Q: What chemical problem does this site on the Bacillus transposase protein from Streptococcus pose?

A: It is a mostly helical surface where leucines and isoleucines lie among small residues and a few charged ones. A binder has to cover the greasy parts while accommodating their polar neighbours. Every structure and binding verdict here comes from computation, not experiment.

Q: The target sequence is: MGVTYSAAESKALIQAMTNNIQIANEITDRLSSGCDHLIASLDSGELQGAAYTAGKGLFTAIIIPSIKKLQAAIDAIQVELTTYSKGRCSDFQIRNPGS
The starting binder, 75 residues long, is: NEEEEEELEEEEAKEIIELVKEGLATAQKQGPEAADKIIEETEKKMEKIAKTPQIKKFVKLIKPVFKNLVLAIVA

Structure prediction before any mutation:
């Protein structure tokens, strides 16, 4: 029954990694929405003077670099998930992929 | 006058950006259990600093961005 435990553990790990990716994507979506509101306020002239400068600075120096780091982390987790899933599938030998 | 308001706005903006930087750095060091506290304390301080109408608008816009940046760091 060792194969059964390995299959169950693999499913649990894959599900946990998938859940973490989903949470990270939700946070990314909420960041994007907040960024859209900030950009709209900068473009509409709603923010002026020091607030405008601070908004631009926050966006370019903090927000964009942070989103790039978050996206890179999500991409790395997705690569690990894909590699792990392919390794598990190759153990079972796929004879008839769905046409 | 207009020049005095601009100086006040500039000082308020600088303090708020510093708070954002400090909050994100603290979140990176302390991790997910501290996230809610960091968000609440930082947003409260932002509201105390923001006295001019322009900076109040700025704070309103950046609060959700800051919250999600903290959550992203601790995730």
């Amino acid at each position: 029954m060792g194969v059964t435990y390995s299959a169950a553990e693999s499913k649990a790990l894959i599900q946990a990694m998938t859940n973490n990716i989903q949470i990270a994507n939700e946070i990314t979506d909420r960041l994007s929405s907040g960024c859209d509101h900030l950009i709209a306020s900068l473009d509409s002239g709603e923010l002026q003077g020091a607030a405008y400068t601070a908004g631009k600075g926050l966006f370019t120096a903090i927000i964009i670099p942070s989103i790039k780091k978050l996206q890179a982390a999500i991409d790395a987790i997705q690569v690990e998930l894909t590699t792990y899933s392919k390794g598990r599938c190759s153990d079972f030998q796929i004879r008839n992929p769905g046409s | 006058n207009e020049e005095e308001e601009e100086e006040l706005e500039e000082e308020e903006a600088k303090e708020i950006i510093e708070l954002v930087k400090e909050g994100l750095a603290t979140a990176q060091k302390q991790g997910p259990e501290a996230a809610d506290k960091i968000i609440e304390e930082t947003e409260k301080k932002m509201e105390k600093i923001a006295k001019t109408p322009q900076i109040k608008k700025f704070v309103k816009l950046i609060k959700p961005v800051f919250k999600n940046l903290v959550l992203a760091i601790v995730a």
How do they meet?

A: The binder's third helix runs along the target, reaching the Glu46 to Gln48 loop at one end and Ile27 and Leu70 at the other. Its first helix covers target Ala50, Ala54, Leu58 and Ile62. Every mutation is in the binder, and each design is compared with the reference, the best so far.

Q: What happens with isoleucine 17 to glutamate, in the first helix?

A: The design is about level by the score, so the reference stays. Glutamate rests against target Ala54 and Leu58, as isoleucine does. Its methylene groups may supply enough nonpolar contact while the charge stays near water.

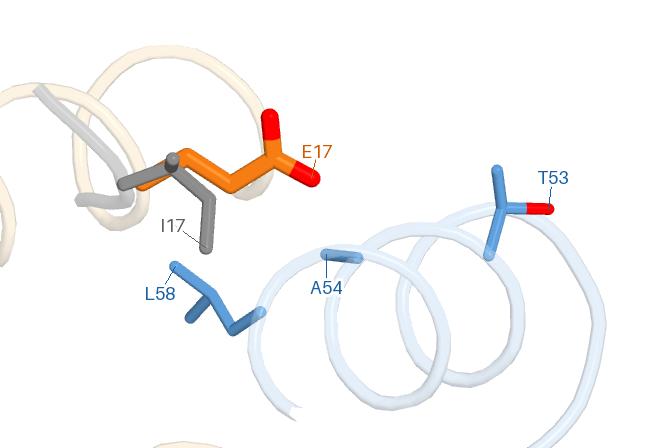
Isoleucine 17 to glutamate beside target Thr53, Ala54 and Leu58, with the old side chain gray, the new one orange and target residues blue. In every panel, a dashed line is a polar contact in that particular model; a bond that most other predictions lack is treated as absent in the text.

Q: And glutamate 12 to glutamine, in the same helix?

A: The prediction is essentially unchanged, and the mutation is not kept. Neither side chain makes lasting contact with the target, which probably explains why the charge matters little. Elsewhere, binder Lys57 gains contact with target Leu47.

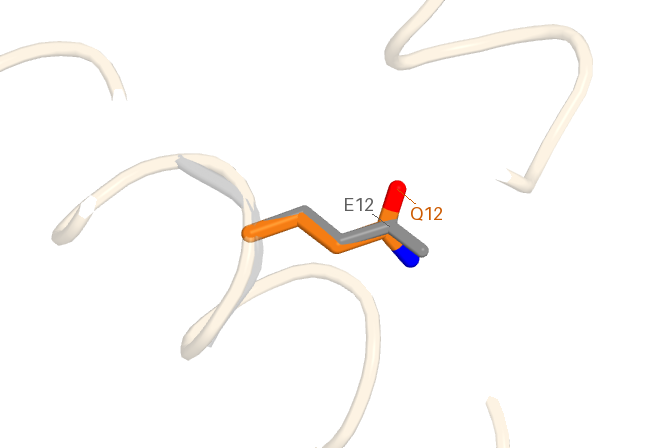
Glutamate 12 to glutamine, with no target residue near enough to draw.

Q: What about lysine 21 to asparagine, with phenylalanine 58 to histidine in the third helix?

A: This design is far less likely to bind, by the model, and is dropped. In the reference, binder Lys21 touches target Ile62, and binder Phe58 covers target Leu47, Ala54 and Gly55. The mutant has no reliable placement. A polar ring may suit that nonpolar patch poorly, but the shorter residue at 21 could also contribute.

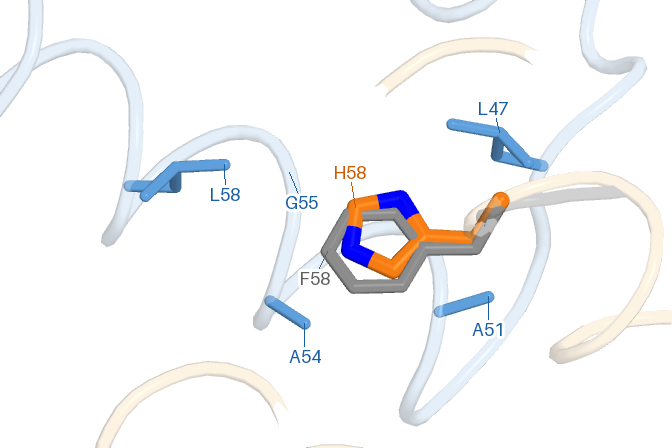
Phenylalanine 58 to histidine, with target Leu47, Ala51, Ala54, Gly55 and Leu58.

Q: How does phenylalanine 58 to aspartate fare, with leucine 71 to valine?

A: It comes out far behind in the prediction and is discarded. The model cannot settle on a bound arrangement. Aspartate would put a charge on the patch around target Leu47, where shedding water is costly, and valine may fall short of target Ile27, which binder Leu71 reaches. Either could be responsible.

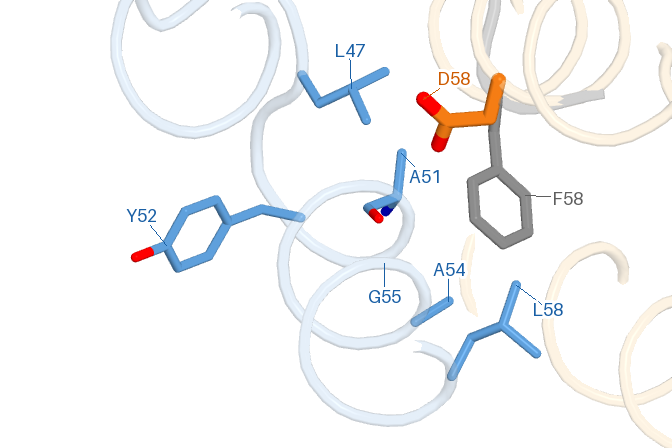
Phenylalanine 58 to aspartate, laid onto the reference pose, with target Leu47, Ala51, Tyr52, Ala54, Gly55 and Leu58.

Q: What does lysine 21 to arginine do?

A: The design is about as likely to bind, by the model, and the reference holds. Arginine keeps the contact with target Ile62, which binder Val20 now also meets. Both side chains carry a positive charge on a long carbon stem, so they plausibly do the same job.

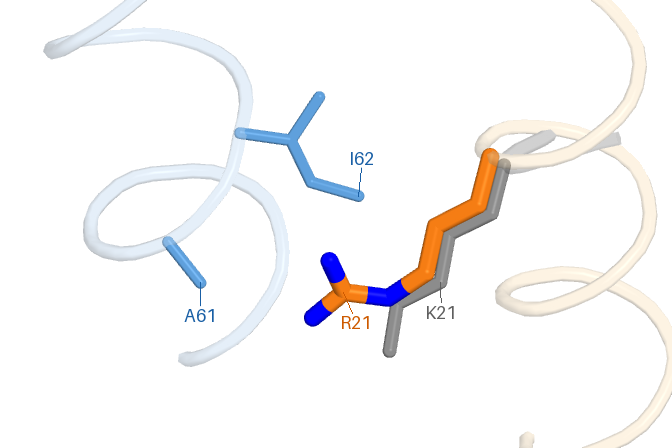
Lysine 21 to arginine, near target Ala61 and Ile62.

Q: And its neighbour, valine 20 to serine?

A: That design is inferior by the score and is set aside. Valine only grazes target Leu58 and Ile62, yet with serine the complex becomes uncertain. Valine may help seal the nonpolar interface or support the binder's own fold, which a small hydroxyl side chain would do less well.

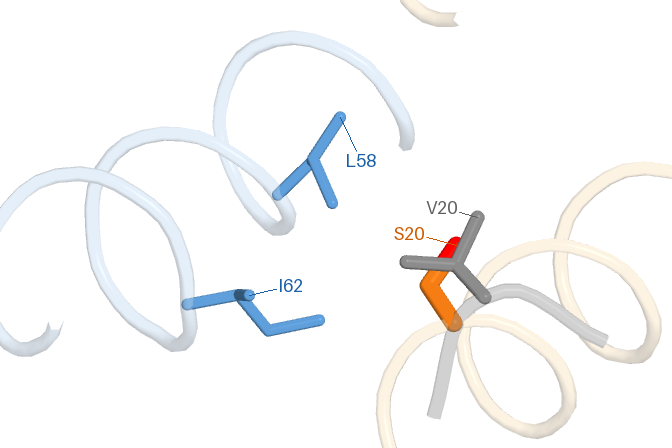
Valine 20 to serine, with target Leu58 and Ile62.

Q: What about isoleucine 17 to serine?

A: It comes out even in the prediction, leaving the reference in place. Serine loses target Ala54 but still touches target Leu58, and binder Val20 makes firmer contact with that leucine. Like the glutamate result, this suggests position 17 can do without a large hydrophobic side chain.

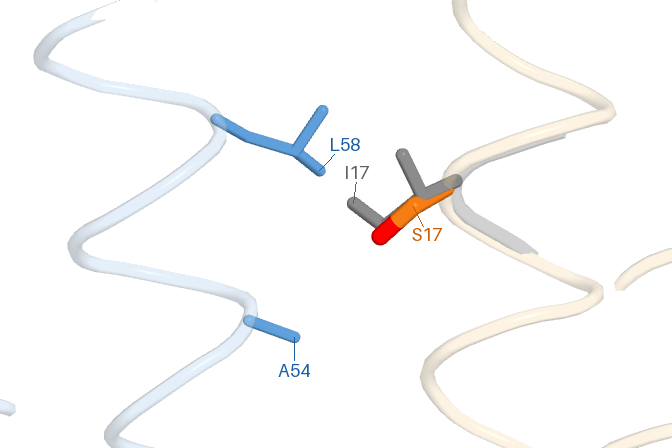
Isoleucine 17 to serine, with target Ala54 and Leu58.

Q: How does glutamate 10 to tyrosine do, with asparagine 68 to arginine in the third helix?

A: By the model it is less likely to bind, so neither mutation is kept. In the reference, binder Glu10 brushes target Ala50 and binder Asn68 lies against target Arg30 and Leu31. The mutant cannot be placed with confidence. Repulsion between the new arginine and target Arg30 is plausible, though the tyrosine's share is unknown.

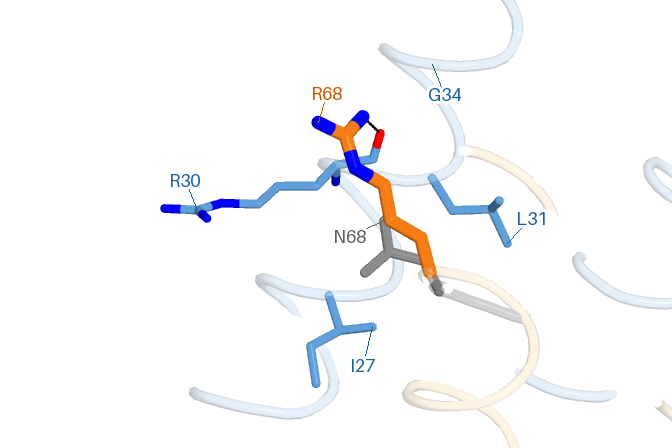
Asparagine 68 to arginine, with target Ile27, Arg30, Leu31 and Gly34.

Q: What about valine 65 to isoleucine, with asparagine 68 to glutamate?

A: The design comes out far ahead in the prediction and becomes the reference, carrying both mutations forward. Valine touches target Gly34 and Ile63; isoleucine, one carbon larger, also reaches target Leu31 and Leu38. Glutamate keeps asparagine's contacts and adds a salt bridge to target Arg30. Binder Glu10 also settles against target Ala50. Fuller packing and charge pairing may both help, but the credit cannot be divided.

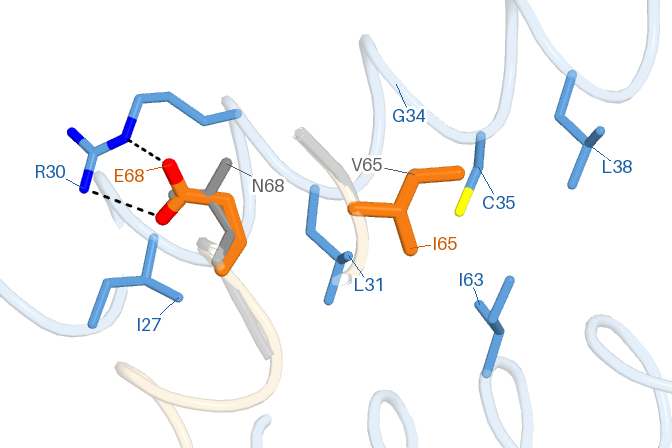
Valine 65 to isoleucine and asparagine 68 to glutamate, with target Ile27, Arg30, Leu31, Gly34, Cys35, Leu38 and Ile63.

Q: From there, what happens with glutamine 54 to phenylalanine and glutamate 68 to arginine?

A: By the score the design is far inferior, and it is dropped. No dependable pose emerges. In the reference, binder Gln54 lies against target Leu47 and Gln48 and hydrogen bonds to the backbone of target Glu46 and Gln48, which a phenyl ring cannot do. Arginine replaces the partner of target Arg30 with a like charge. Either change could account for the fall.

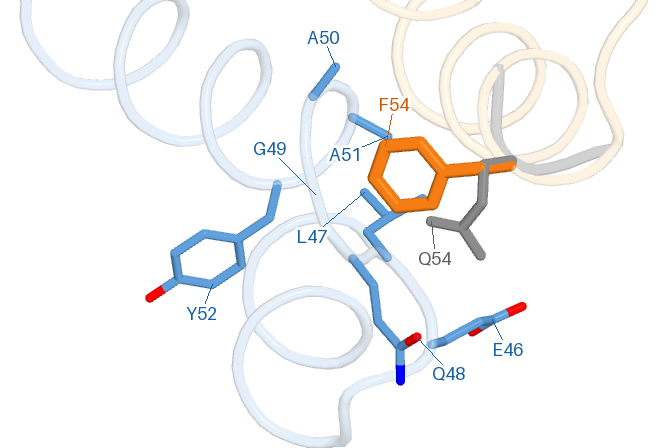
Glutamine 54 to phenylalanine, laid onto the reference pose, with target residues Glu46 through Tyr52.

Q: And isoleucine 17 to tyrosine, with lysine 57 to methionine in the third helix?

A: This pair falls far behind in the prediction and is not kept. Tyrosine leaves target Ala54 and spreads over target Gly57, Leu58 and Ile62. Methionine keeps lysine's contact with target Glu46, without the complementary charge, and adds target Leu47. Farther away, binder Ile65 loses target Leu31 and binder Leu71 loses target Ile27. The bulky ring might shift the binder, but the lost charge could matter too.

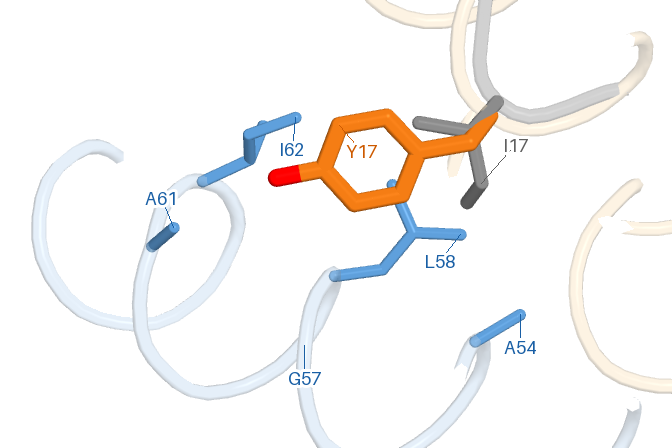
Isoleucine 17 to tyrosine, with target Ala54, Gly57, Leu58, Ala61 and Ile62.

Q: What does phenylalanine 58 to leucine do?

A: The design is superior by the score, and leucine joins Ile65 and Glu68 in the new reference. It keeps target Leu47 and trades target Ala54 and Gly55 for Ala51. Binder Val20 closes on target Leu58, while binder Ile65 gives up target Leu31. Unlike histidine or aspartate, leucine keeps the position nonpolar, and it may fit among these small residues more easily than a rigid ring.

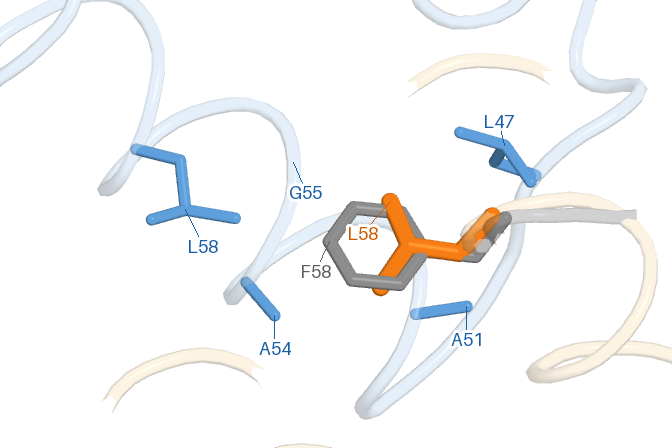
Phenylalanine 58 to leucine, with target Leu47, Ala51, Ala54, Gly55 and Leu58.

Q: How about glutamate 9 to arginine with isoleucine 17 to leucine, both in the first helix?

A: The model makes this design much less likely to bind, and the reference stands. Position 9 still skims target Ala50, and position 17 still meets target Ala54 and Leu58, so those contacts explain little. Nearby, binder Glu6 gains a hydrogen bond to target Ala50's backbone, but binder Gln54 loses its bond to target Glu46. Binder Ala13 and Leu58 also lose target Ala50 and Ala51, respectively. This end seems to shift, and neither mutation can be singled out.

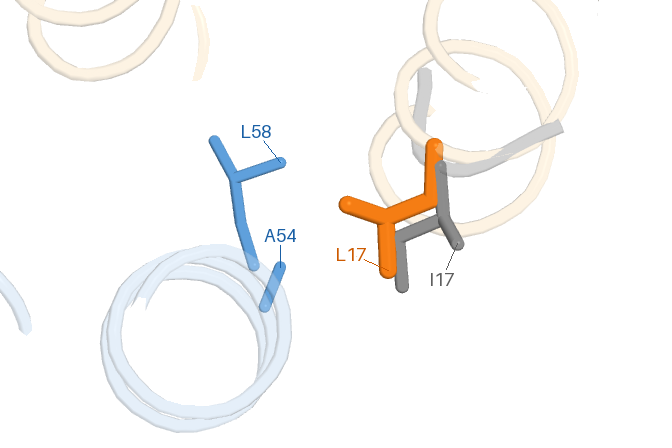
Isoleucine 17 to leucine, with target Ala54 and Leu58.

Q: What comes of glutamate 68 to aspartate?

A: It is far inferior by the score and is discarded. Aspartate retains the contacts with target Arg30 and Leu31, including the salt bridge, though binder Ile65 loses target Cys35. That hardly explains so large a drop. Aspartate is shorter and less favorable in helices, so it may make the bridge only with some strain.

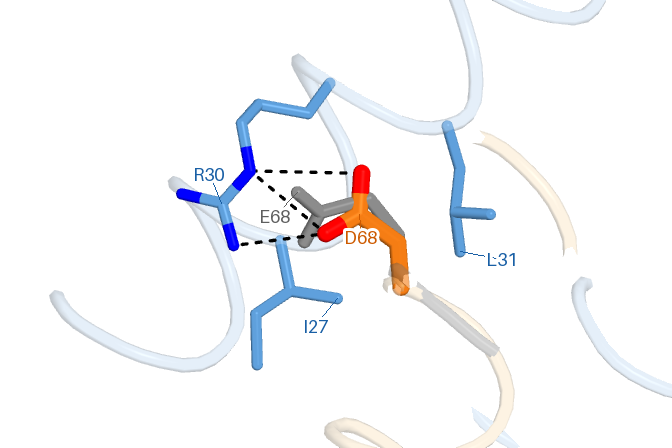
Glutamate 68 to aspartate, with target Ile27, Arg30 and Leu31.

Q: And lysine 21 to methionine, with alanine 72 to leucine near the binder's end?

A: The prediction puts this design far behind, so both are left out. Methionine keeps the contact with target Ile62. Leucine adds target Ala24 and Ile27 to alanine's contact with target Leu70, and binder Ile73 also reaches that leucine. The added contacts do not explain the loss. Crowding at 72 is one possibility, and the missing charge at 21 is another.

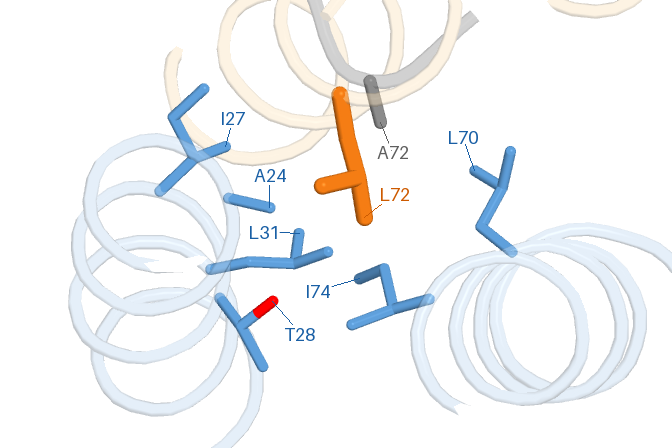
Alanine 72 to leucine, with target Ala24, Ile27, Thr28, Leu31, Leu70 and Ile74.

Q: What about isoleucine 17 to glutamine, with glutamate 68 to threonine?

A: The result is much less likely to bind, by the model, and is not kept. Glutamine still touches target Ala54 and Leu58. Threonine meets target Ile27 and Leu31 but gives up Arg30 and the salt bridge, and binder Lys21 loses target Ile62. Since position 17 tolerates other polar residues in the starting design, threonine is the likelier cause, though it is not tested alone.

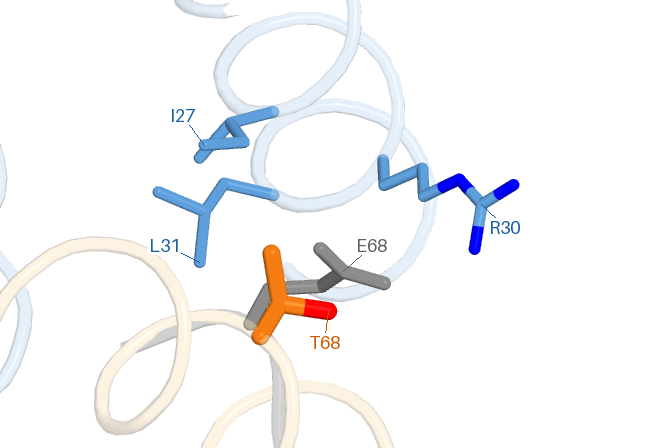
Glutamate 68 to threonine, with target Ile27, Arg30 and Leu31.

Q: How does alanine 72 to lysine fare?

A: It comes out far behind in the prediction, and the reference stays. Lysine keeps target Leu70 and adds target Ile27, while binder Leu69 gains target Ser66. A charge among these nonpolar residues may be costly. Because the design with leucine here also drops, limited room is a plausible shared explanation.

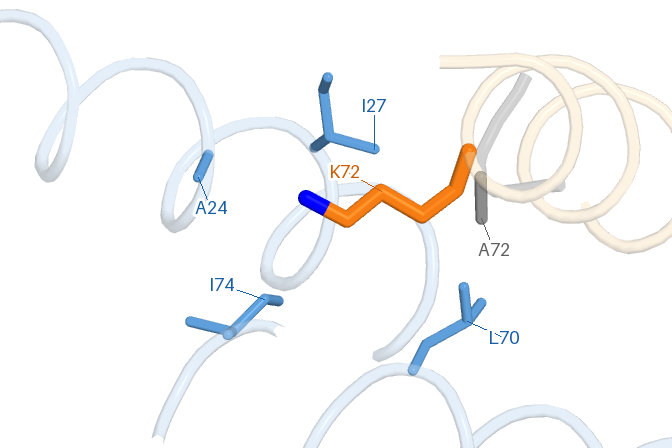
Alanine 72 to lysine, with target Ala24, Ile27, Leu70 and Ile74.

Q: Which design is best overall?

A: The one combining phenylalanine 58 to leucine, valine 65 to isoleucine and asparagine 68 to glutamate. It is far superior to the start by the score, and its interface is predicted with confidence. Its sequence is: NEEEEEELEEEEAKEIIELVKEGLATAQKQGPEAADKIIEETEKKMEKIAKTPQIKKLVKLIKPIFKELVLAIVA

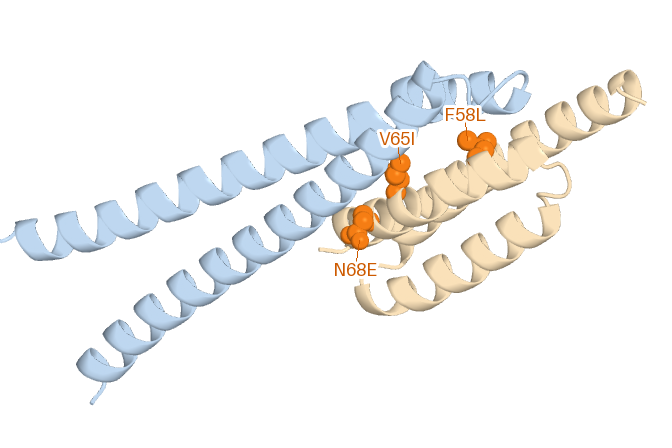
The final complex, with the target pale blue, the binder pale orange and the side chains that differ from the start as orange spheres.

Q: So what does this target want from a binder?

A: The predictions favor a nonpolar stripe along the binder's third helix, with leucine at 58 against target Leu47 and Ala51, and isoleucine at 65 against target Gly34, Cys35, Leu38 and Ile63. Binder Ile55, Leu61, Ile62, Leu69 and Leu71 complete that stripe, though none is varied alone. Polar contacts flank it: glutamate at 68 pairs with target Arg30, and glutamine at 54 hydrogen bonds to the target's loop backbone. On the first helix, the model prefers valine to serine at 20, accepts lysine or arginine at 21, and tolerates glutamate or serine at 17 in the starting design.

The clearest things to avoid are serine at 20, aspartate at 68 and lysine at 72. Paired mutations also caution against polar residues at 58, arginine or threonine at 68, an aromatic ring at 54 and extra bulk at 72. Here the predictions favor side chains of suitable size and charge over simply adding contacts.